# Fitting an antibody to an EfeO-type cupredoxin-like domain

This site asks a binder to cover hydrophobic sulfur-containing side chains while accommodating the charged residues and polar backbone beside them. Methionines, a cysteine and glycines lie in loops, next to strands carrying alanines, a glutamine and a lysine. The target is an EfeO-type cupredoxin-like domain-containing protein from Lactobacillaceae, possibly just one domain of it.

Target sequence: MSEKNEQVVTVDGKYEPNVLTFNQGDEAVLTFNRTSESGCLDAVQSHDFGFQAKLPLNEKVSFDIPTDKAGEFEFACGMNMVKGKIIIK

Starting antibody Fv: VH: EVQLVQSGAEVKKPGESLKISCKGSGYKFTADFMGWVRQMPGKGLEWMGLIYPLEDLTEYSPSFQGQVTISADKSITTAYLQWSSLKASDTAMYYCARIEFFGNIVTFSWGQGTLVTVSS VL: DIVMTQTPLSSPVTLGQPASISCRSSQSLLNGFGYNYLSWLQQRPGQPPRLLIYEASGRYSGVPDRFSGSGAGTDFTLKISRVEAEDVGVYYCMQTLTPTFTFGGGTKVEIK

Modelled complex:
Amino acid sequence: MSEKNEQVVTVDGKYEPNVLTFNQGDEAVLTFNRTSESGCLDAVQSHDFGFQAKLPLNEKVSFDIPTDKAGEFEFACGMNMVKGKIIIK
Amino acid sequence: EVQLVQSGAEVKKPGESLKISCKGSGYKFTADFMGWVRQMPGKGLEWMGLIYPLEDLTEYSPSFQGQVTISADKSITTAYLQWSSLKASDTAMYYCARIEFFGNIVTFSWGQGTLVTVSS
Amino acid sequence: DIVMTQTPLSSPVTLGQPASISCRSSQSLLNGFGYNYLSWLQQRPGQPPRLLIYEASGRYSGVPDRFSGSGAGTDFTLKISRVEAEDVGVYYCMQTLTPTFTFGGGTKVEIK
Repeated sequence: MSEKNEQVVTVDGKYEPNVLTFNQGDEAVLTFNRTSESGCLDAVQSHDFGFQAKLPLNEKVSFDIPTDKAGEFEFACGMNMVKGKIIIK
Repeated sequence: EVQLVQSGAEVKKPGESLKISCKGSGYKFTADFMGWVRQMPGKGLEWMGLIYPLEDLTEYSPSFQGQVTISADKSITTAYLQWSSLKASDTAMYYCARIEFFGNIVTFSWGQGTLVTVSS
Repeated sequence: DIVMTQTPLSSPVTLGQPASISCRSSQSLLNGFGYNYLSWLQQRPGQPPRLLIYEASGRYSGVPDRFSGSGAGTDFTLKISRVEAEDVGVYYCMQTLTPTFTFGGGTKVEIK
């Protein structure tokens, strides 16, 4: 299996990092690792990429990210208040 | 024990500035949201907006956008509601509310209120 | 903004009899996981609001079991099985699905 471009977001009351960059054509994987119970961050969603999932504490959850179009895309907590950005260039 | 202690009652004139406070204790101040609610005399509750202190993120109700400023100082676990120029129509009780999210459960802890009276 | 409509505006009740308060939202309060982001608050005369019910039907710590919430989606009900003198006050529903949170107009419960 070819190496994928995986980027990990630590979820601890905020997203860290909260801006991630992939190149067009990457086999991109976005992984969330939730390490605290703070805030509305027990779930993550992205209207732009059409995913929504719970984030169990200390358990990684991953999504394949389409990279065929350049742009700026958003993900957010379950209440759409704490946000992050995905840049595809 | 969670406690939200608001600053004392204010009597002001139209055109004056004002900053009222809400000090939180008994919880991790940066872990939760702090909201502000207005109650005009004899009227219901109105949502003004909130702040997430960890990220300094604010959200304002459209009716209050540009009318007030919500801020926080994490070092003293205190949220603020601020007017640059008060109007008589700002006469109301103002509550702060801690908004805690436990997964899909949303709970509230309320301050005691700050009465603001604006009259000539 | 999600509009919250409460009925009745006033609910005079004989002591010991039940009270029922209705709340309707202009759009569903269900999130993508099937949870209803609807709370009920009580405000006694001269006091700040306090939380009674979370997630439409969850009773908050210290709230007597005569208070119960029900409903889903757009239609919600708060019931007080036997009204006591201490239950006098104004009751509000509140949605917390989206950050411009909104309240119902309130229902005044009073003893007749």

HC and LC mark the antibody's heavy and light chains, each numbered sequentially, and residues without a chain label belong to the target. All structures and binding outcomes here are computed, and none comes from an experiment.

## 1. HC G103Y + LC P99D

HC Gly103 in CDR-H3 grazes Asp42, and LC Pro99 in CDR-L3 rests against Met81. Changing them to tyrosine and aspartate is predicted to be neutral, so the starting design stays.

The tyrosine gains a backbone hydrogen bond to Asp42 and contacts Asp42 and Lys54, while the aspartate still meets Met81. LC Phe33 loses Lys54, so one contact may simply replace another.

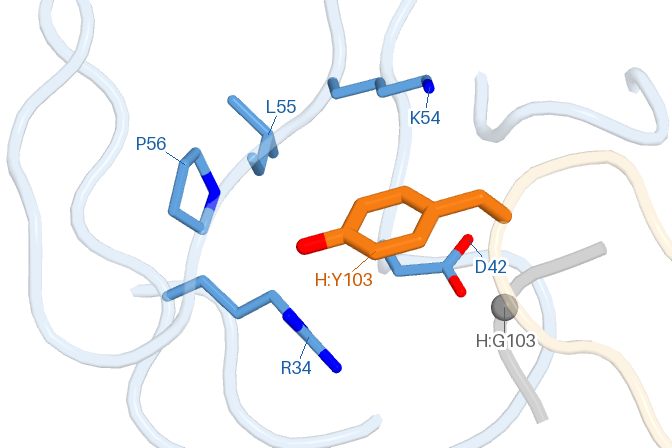
HC G103Y near Asp42 and Lys54, with the old side chain gray, the new one orange and target residues blue. Dashes in these pictures mark polar contacts in a single prediction; the description keeps to bonds found in a majority of the models.

## 2. HC F101T + LC F33S

Two rings become small hydroxyl-bearing side chains: HC Phe101 in CDR-H3 covers Gly39, Cys40 and Met79, and LC Phe33 in CDR-L1 lies along Gln52, Ala53 and Lys54. Predicted affinity decreases.

The threonine keeps Met79 and hydrogen-bonds to the backbone of Gly39 and Cys40, while LC Ser33 and LC Gly32 form backbone hydrogen bonds with Gln52. These bonds compete with water and probably cannot repay the lost packing.

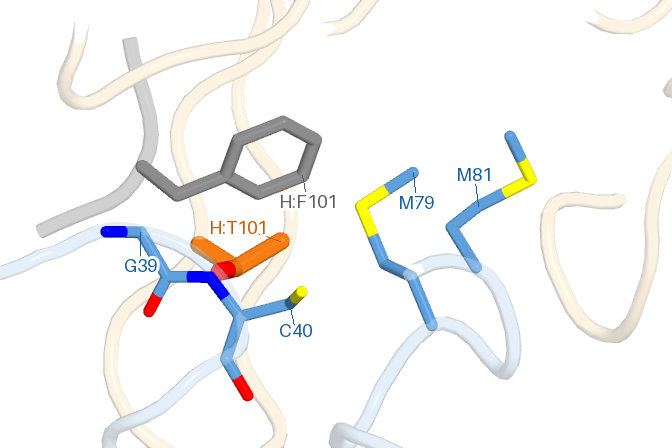
HC F101T beside Gly39, Cys40, Met79 and Met81.

## 3. HC F33E + LC Y35F

HC Phe33 in CDR-H1 sits on Cys40 and Met81, whereas LC Tyr35 in CDR-L1 only brushes Lys54. The variant brings a large predicted loss.

No reliable binding arrangement emerges. A carboxylate against nonpolar sulfur side chains is the likelier culprit, although the missing tyrosine hydroxyl may contribute.

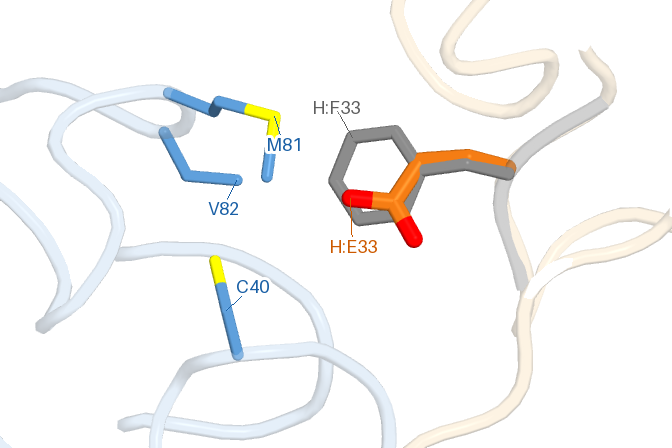
HC F33E laid onto the earlier design's pose, near Cys40, Met81 and Val82.

## 4. HC F101I + HC N104E

Both mutations fall in CDR-H3, where HC Phe101 contacts Gly39, Cys40 and Met79, and HC Asn104 skims Asp42 and Lys54. Predicted affinity is essentially unchanged, and neither is kept.

Isoleucine reaches the same residues as the ring, suggesting that an aliphatic group can serve here. The glutamate finds no lasting partner, and HC Ala31 loses its backbone hydrogen bond with Gly39.

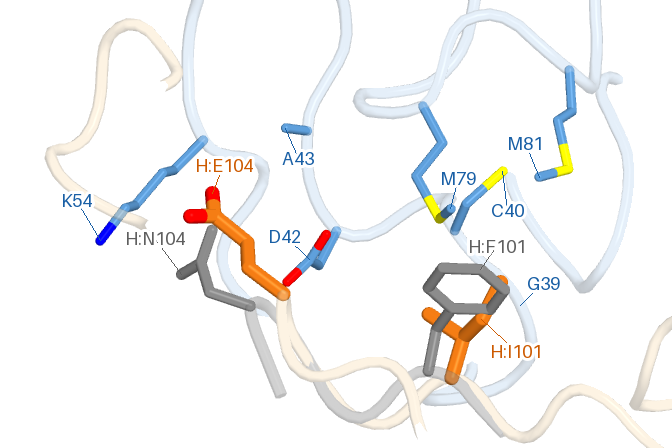
HC F101I + HC N104E with Gly39, Cys40, Asp42, Lys54 and Met79.

## 5. LC F33D + LC F101Y

Aspartate replaces the LC Phe33 ring on the Gln52–Lys54 strand, and LC Phe101, touching Met79 from CDR-L3, gains a hydroxyl. Together they are predicted to destabilize the complex severely.

The antibody cannot be placed with confidence. Both mutations add polarity where a ring was packing, which may make these surfaces costlier to bury.

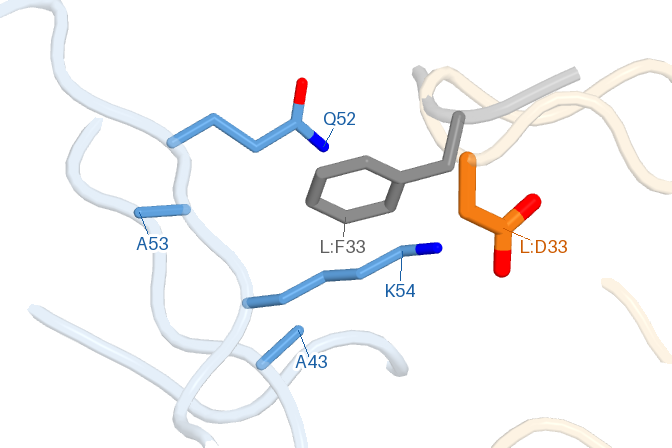
LC F33D laid onto the earlier design's pose, beside Ala43, Gln52, Ala53 and Lys54.

## 6. HC F33K + HC G103K

Lysines replace HC Phe33, which lies against Cys40 and Met81, and HC Gly103, at the edge of Asp42. The pair is predicted to be strongly deleterious.

With no dependable pose, the explanation is tentative: one lysine would bring charge into a hydrophobic patch, and the other could approach the like-charged Lys54.

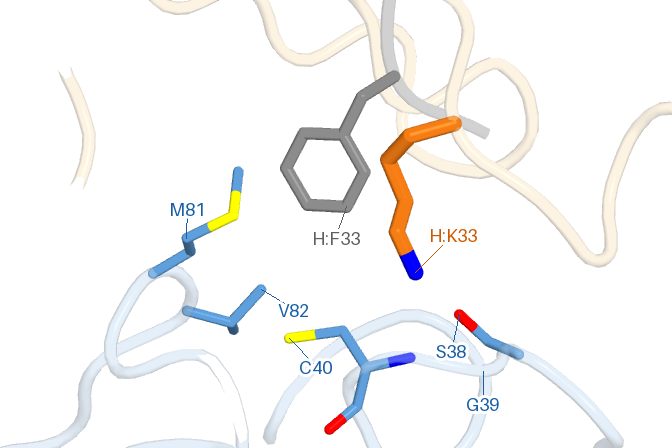
HC F33K near Gly39, Cys40, Met81 and Val82.

## 7. HC Y52T + HC G103N

HC Tyr52 in CDR-H2 hydrogen-bonds to the Gly13 backbone and leans on Gly13 and Val82, while HC Gly103 hardly reaches Asp42. The result is a predicted loss.

The pose shifts, leaving the threonine against Met81 and the asparagine just touching Lys54. HC Lys28 gains a salt bridge with Glu37, HC Leu54 meets Ser38, HC Glu55 trades Lys14 for Gly13, and LC Phe33 loses Lys54. The new contacts apparently do not make up for those given up, including the tyrosine's hold on the loop.

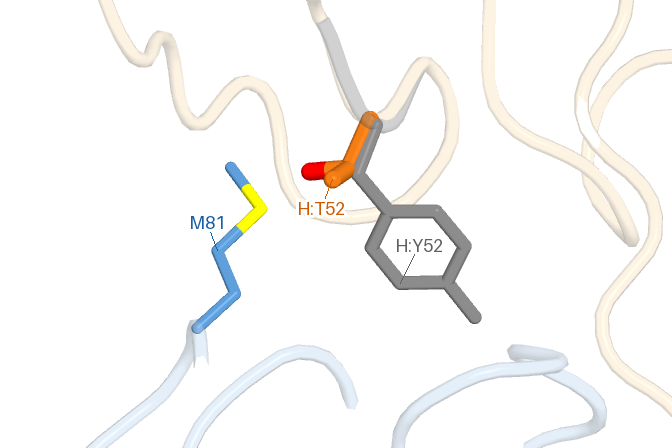
HC Y52T near Met81, with the old binder laid onto the new pose.

## 8. HC L54D + LC F33Q

HC Leu54 in CDR-H2 touches Gly13, and LC Phe33 covers the Gln52–Lys54 strand. With aspartate and glutamine in their places, predicted affinity decreases sharply.

The binding geometry is uncertain. Losing hydrophobic contact in two separate parts of the site could explain the drop.

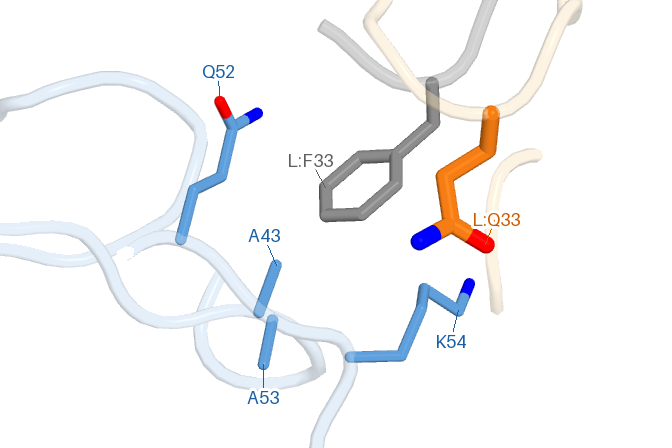
LC F33Q beside Ala43, Gln52, Ala53 and Lys54.

## 9. HC L50E + HC Y52F

In CDR-H2, HC Leu50 lightly touches Met81, and HC Tyr52 contacts Val82 and hydrogen-bonds to Gly13. A large predicted loss follows these mutations.

No trustworthy pose is found. Phenylalanine lacks the hydrogen-bonding hydroxyl, and glutamate may bury a charge near Met81, but the two effects cannot be separated.

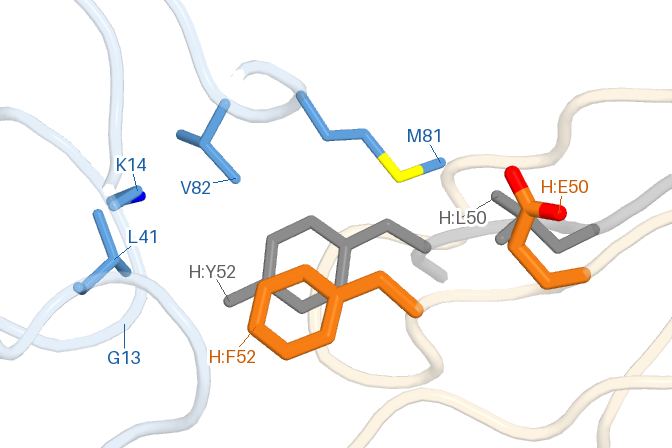
HC L50E + HC Y52F with Gly13, Lys14, Met81 and Val82.

## 10. LC F33L + LC F101W

LC Phe33, spanning Gln52 to Lys54, shrinks to leucine, while LC Phe101, against Met79, grows to tryptophan. This is predicted to destabilize the complex.

Leucine retains only Gln52. The tryptophan reaches both Met79 and Met81, and LC Tyr35 settles against Lys54. A flat ring may cover the strand better than a branched chain does, though the bulkier tryptophan could carry its own cost.

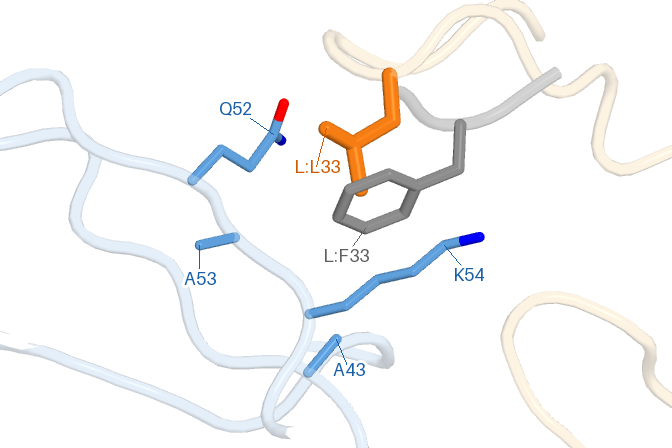
LC F33L next to Ala43, Gln52, Ala53 and Lys54.

## 11. HC L54Q + LC F33Q

Glutamines replace HC Leu54 at Gly13 and LC Phe33 on the Gln52–Lys54 strand. The combination is predicted to be deleterious.

The pose is again unresolved, but the loss is smaller than in variant 8, which differs only at HC position 54. In this background glutamine is tolerated better than aspartate, perhaps because nearby Asp12 repels a negative charge.

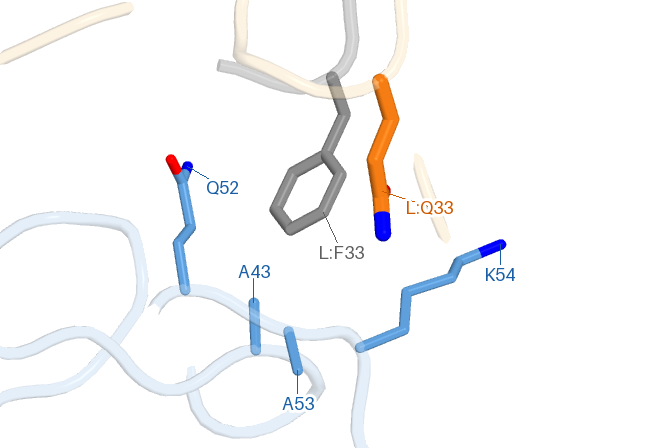
LC F33Q with Ala43 and Gln52 through Lys54.

## 12. HC F33Y + HC E55Y

Tyrosine goes in for both HC Phe33, on Cys40 and Met81, and HC Glu55, which lies against Lys14 from CDR-H2. Predicted affinity decreases steeply.

There is no convincing pose to inspect. The hydrophobic patch may reject even an added hydroxyl, or removing the glutamate may cost an attraction to Lys14.

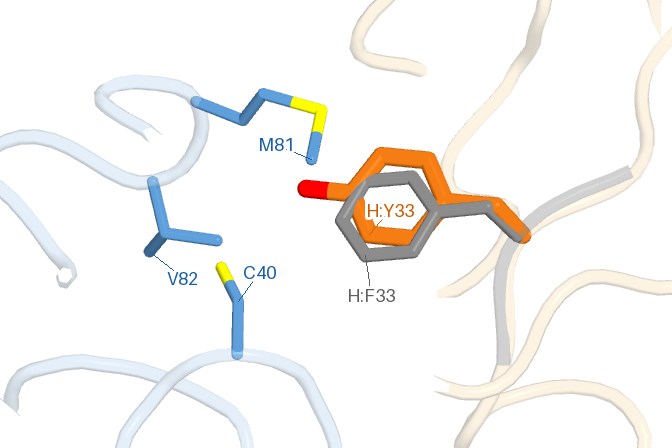
HC F33Y laid onto the earlier design's pose, beside Cys40, Met81 and Val82.

## 13. HC A31D + HC F102R

HC Ala31 in CDR-H1 touches Ser38 and shares a backbone-to-backbone hydrogen bond with Gly39. HC Phe102 in CDR-H3 has no consistent target contact. The mutations give a predicted gain, and both carry forward in the best design so far.

Aspartate preserves the alanine's contacts and adds a hydrogen bond to Ser38. Arginine only grazes Glu37 but offers a complementary charge, so either mutation could be helping.

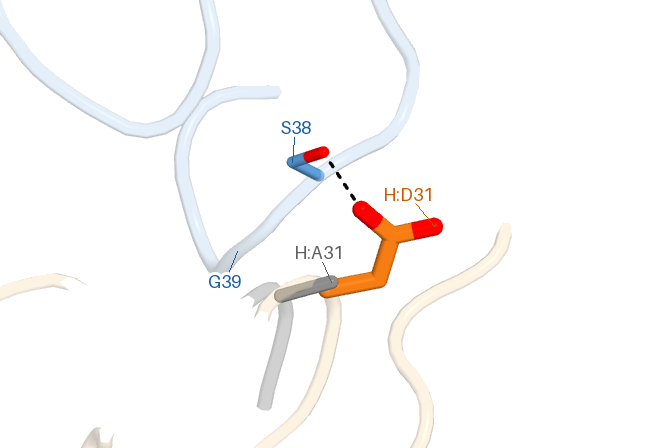
HC A31D beside Ser38 and Gly39.

## 14. HC L54F + HC F101I

In the best design so far, HC Leu54 contacts Gly13 and HC Phe101 contacts Met79. Exchanging them for other hydrophobic residues is predicted to be neutral, and the variant is set aside.

The new phenylalanine reaches Lys14 as well as Gly13, and isoleucine holds Met79. As in variant 4, HC position 101 seems not to require a ring.

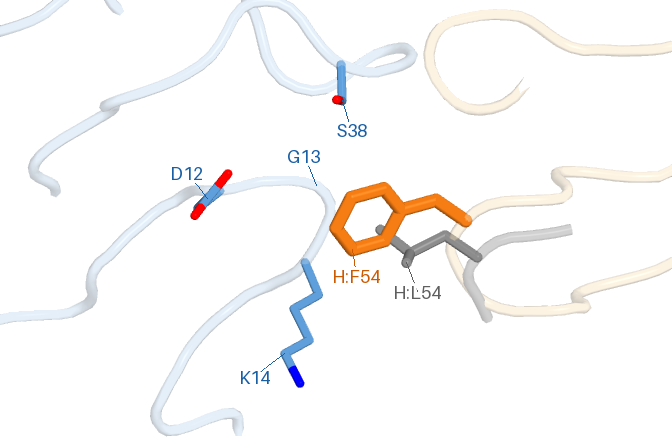
HC L54F near Asp12, Gly13, Lys14 and Ser38.

## 15. HC D31A + HC Y52L

HC Asp31, hydrogen-bonded to Ser38 and Gly39, reverts to alanine. Leucine replaces HC Tyr52, which bonds to the Gly13 backbone and now rests on Gly39 and Val82. The predicted loss is large.

The complex cannot be modelled confidently, but neither new side chain can hydrogen-bond. Since the starting design accommodates HC Ala31, the tyrosine's removal is the stronger suspect.

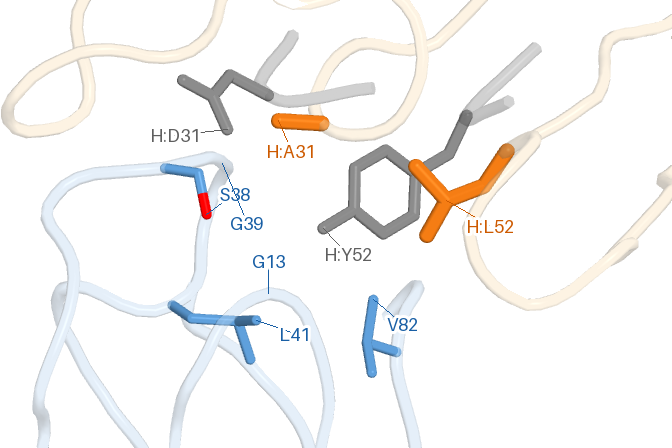
HC D31A + HC Y52L with Gly13, Ser38, Gly39 and Val82.

## 16. LC G32R + LC F33S

In CDR-L1, LC Gly32 has a marginal contact with Gln52, while LC Phe33 covers Ala43, Gln52, Ala53 and Lys54. Predicted affinity decreases with this pair.

Arginine lies against Gln52 and hydrogen-bonds to it, but serine keeps only Lys54. An added polar contact again seems a poor exchange for the ring's broad coverage.

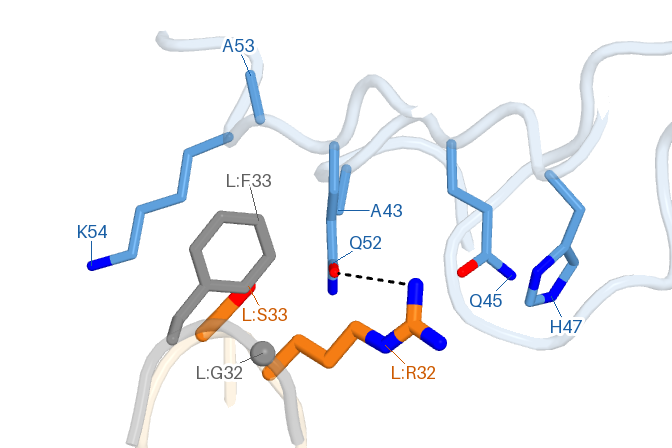
LC G32R + LC F33S near Ala43, Gln52, Ala53 and Lys54.

## 17. HC E59W + HC G103L

HC Glu59 in CDR-H2 lies against Met81, and HC Gly103 just reaches Asp42. The replacements are predicted to stabilize the complex, and both join the best design so far.

Tryptophan gives Met81 a broad nonpolar partner in place of a charge. Leucine contacts Ala43 and Lys54 and gains a backbone hydrogen bond to Asp42. Nearby, HC Phe101 picks up Met81 and LC Tyr37 picks up Met79, while HC Leu57 loses Val82 and LC Phe101 loses Met79. Better hydrophobic burial is a plausible cause, though neither mutation is tested alone.

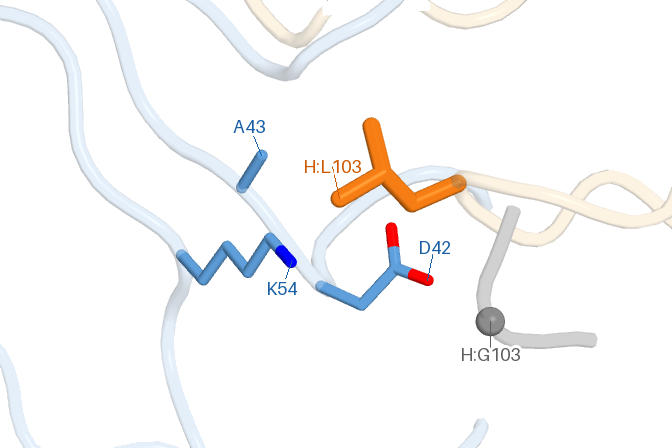
HC G103L beside Asp42, Ala43 and Lys54, with the old binder laid onto the new pose.

## 18. HC F33W + HC L103K

HC Phe33 now covers Gly39, Cys40 and Met81, and the HC Leu103 side chain meets Ala43 and Lys54. Substituting tryptophan and lysine is predicted to be highly deleterious.

Tryptophan retains only Met81. Lysine keeps the backbone hydrogen bond to Asp42, and HC Asn104 adds another, but the leucine's packing disappears. An oversized ring and a positive charge near Lys54 may both contribute.

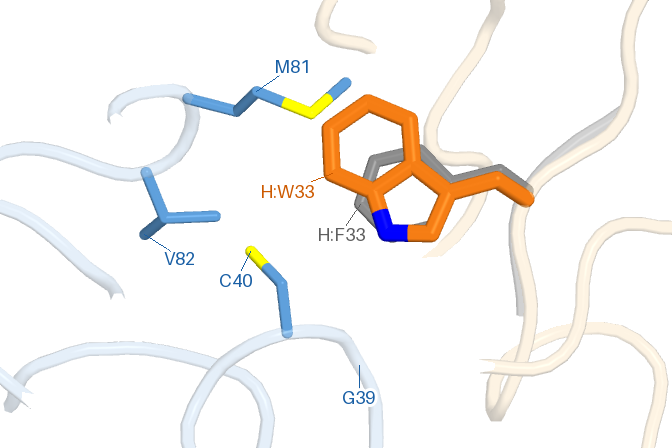
HC F33W near Gly39, Cys40, Met81 and Val82.

## The final design and what the target favors

The overall best is variant 17, carrying HC A31D + HC E59W + HC F102R + HC G103L with an unchanged light chain. It shows a large predicted gain over the start, with moderate confidence in the modelled interface.

Final sequence: VH: EVQLVQSGAEVKKPGESLKISCKGSGYKFTDDFMGWVRQMPGKGLEWMGLIYPLEDLTWYSPSFQGQVTISADKSITTAYLQWSSLKASDTAMYYCARIEFRLNIVTFSWGQGTLVTVSS VL: DIVMTQTPLSSPVTLGQPASISCRSSQSLLNGFGYNYLSWLQQRPGQPPRLLIYEASGRYSGVPDRFSGSGAGTDFTLKISRVEAEDVGVYYCMQTLTPTFTFGGGTKVEIK

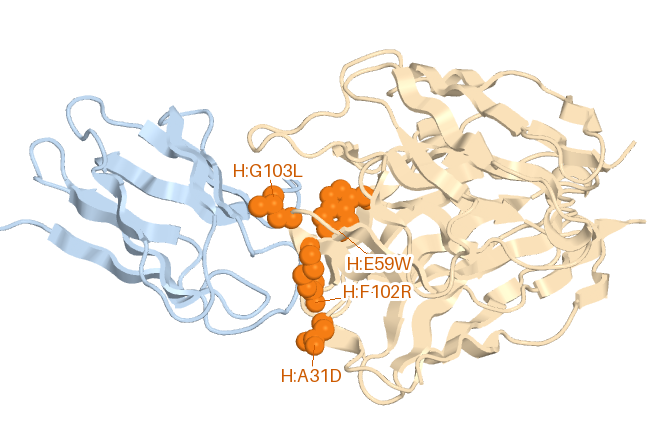
The final complex, with the target pale blue, the binder pale orange and side chains that differ from the start as orange spheres.

The predictions favor a hydrophobic cover over Cys40, Met79 and Met81, supplied by HC Phe33, HC Trp59 and HC Phe101 with help from LC Tyr37 and LC Pro99. Isoleucine appears acceptable at HC position 101. Over the strands, they favor the flat ring of LC Phe33, with HC Leu103 beside it on Ala43 and Lys54.

Around this packing, the favored hydrogen bonds run from HC Tyr52 to Gly13, from HC Asp31 to Ser38 and Gly39, and from HC Leu103 to Asp42. LC Gly32 and LC Tyr35 add bonds to Gln52 and Lys54, respectively.

Every variant that replaces HC Phe33, HC Tyr52 or LC Phe33 loses predicted affinity, although each also carries a second mutation. The predictions therefore favor keeping those rings, avoiding new charges at HC positions 33 and 50 and aspartate at HC position 54, and adding hydrogen bonds where they cost no packing.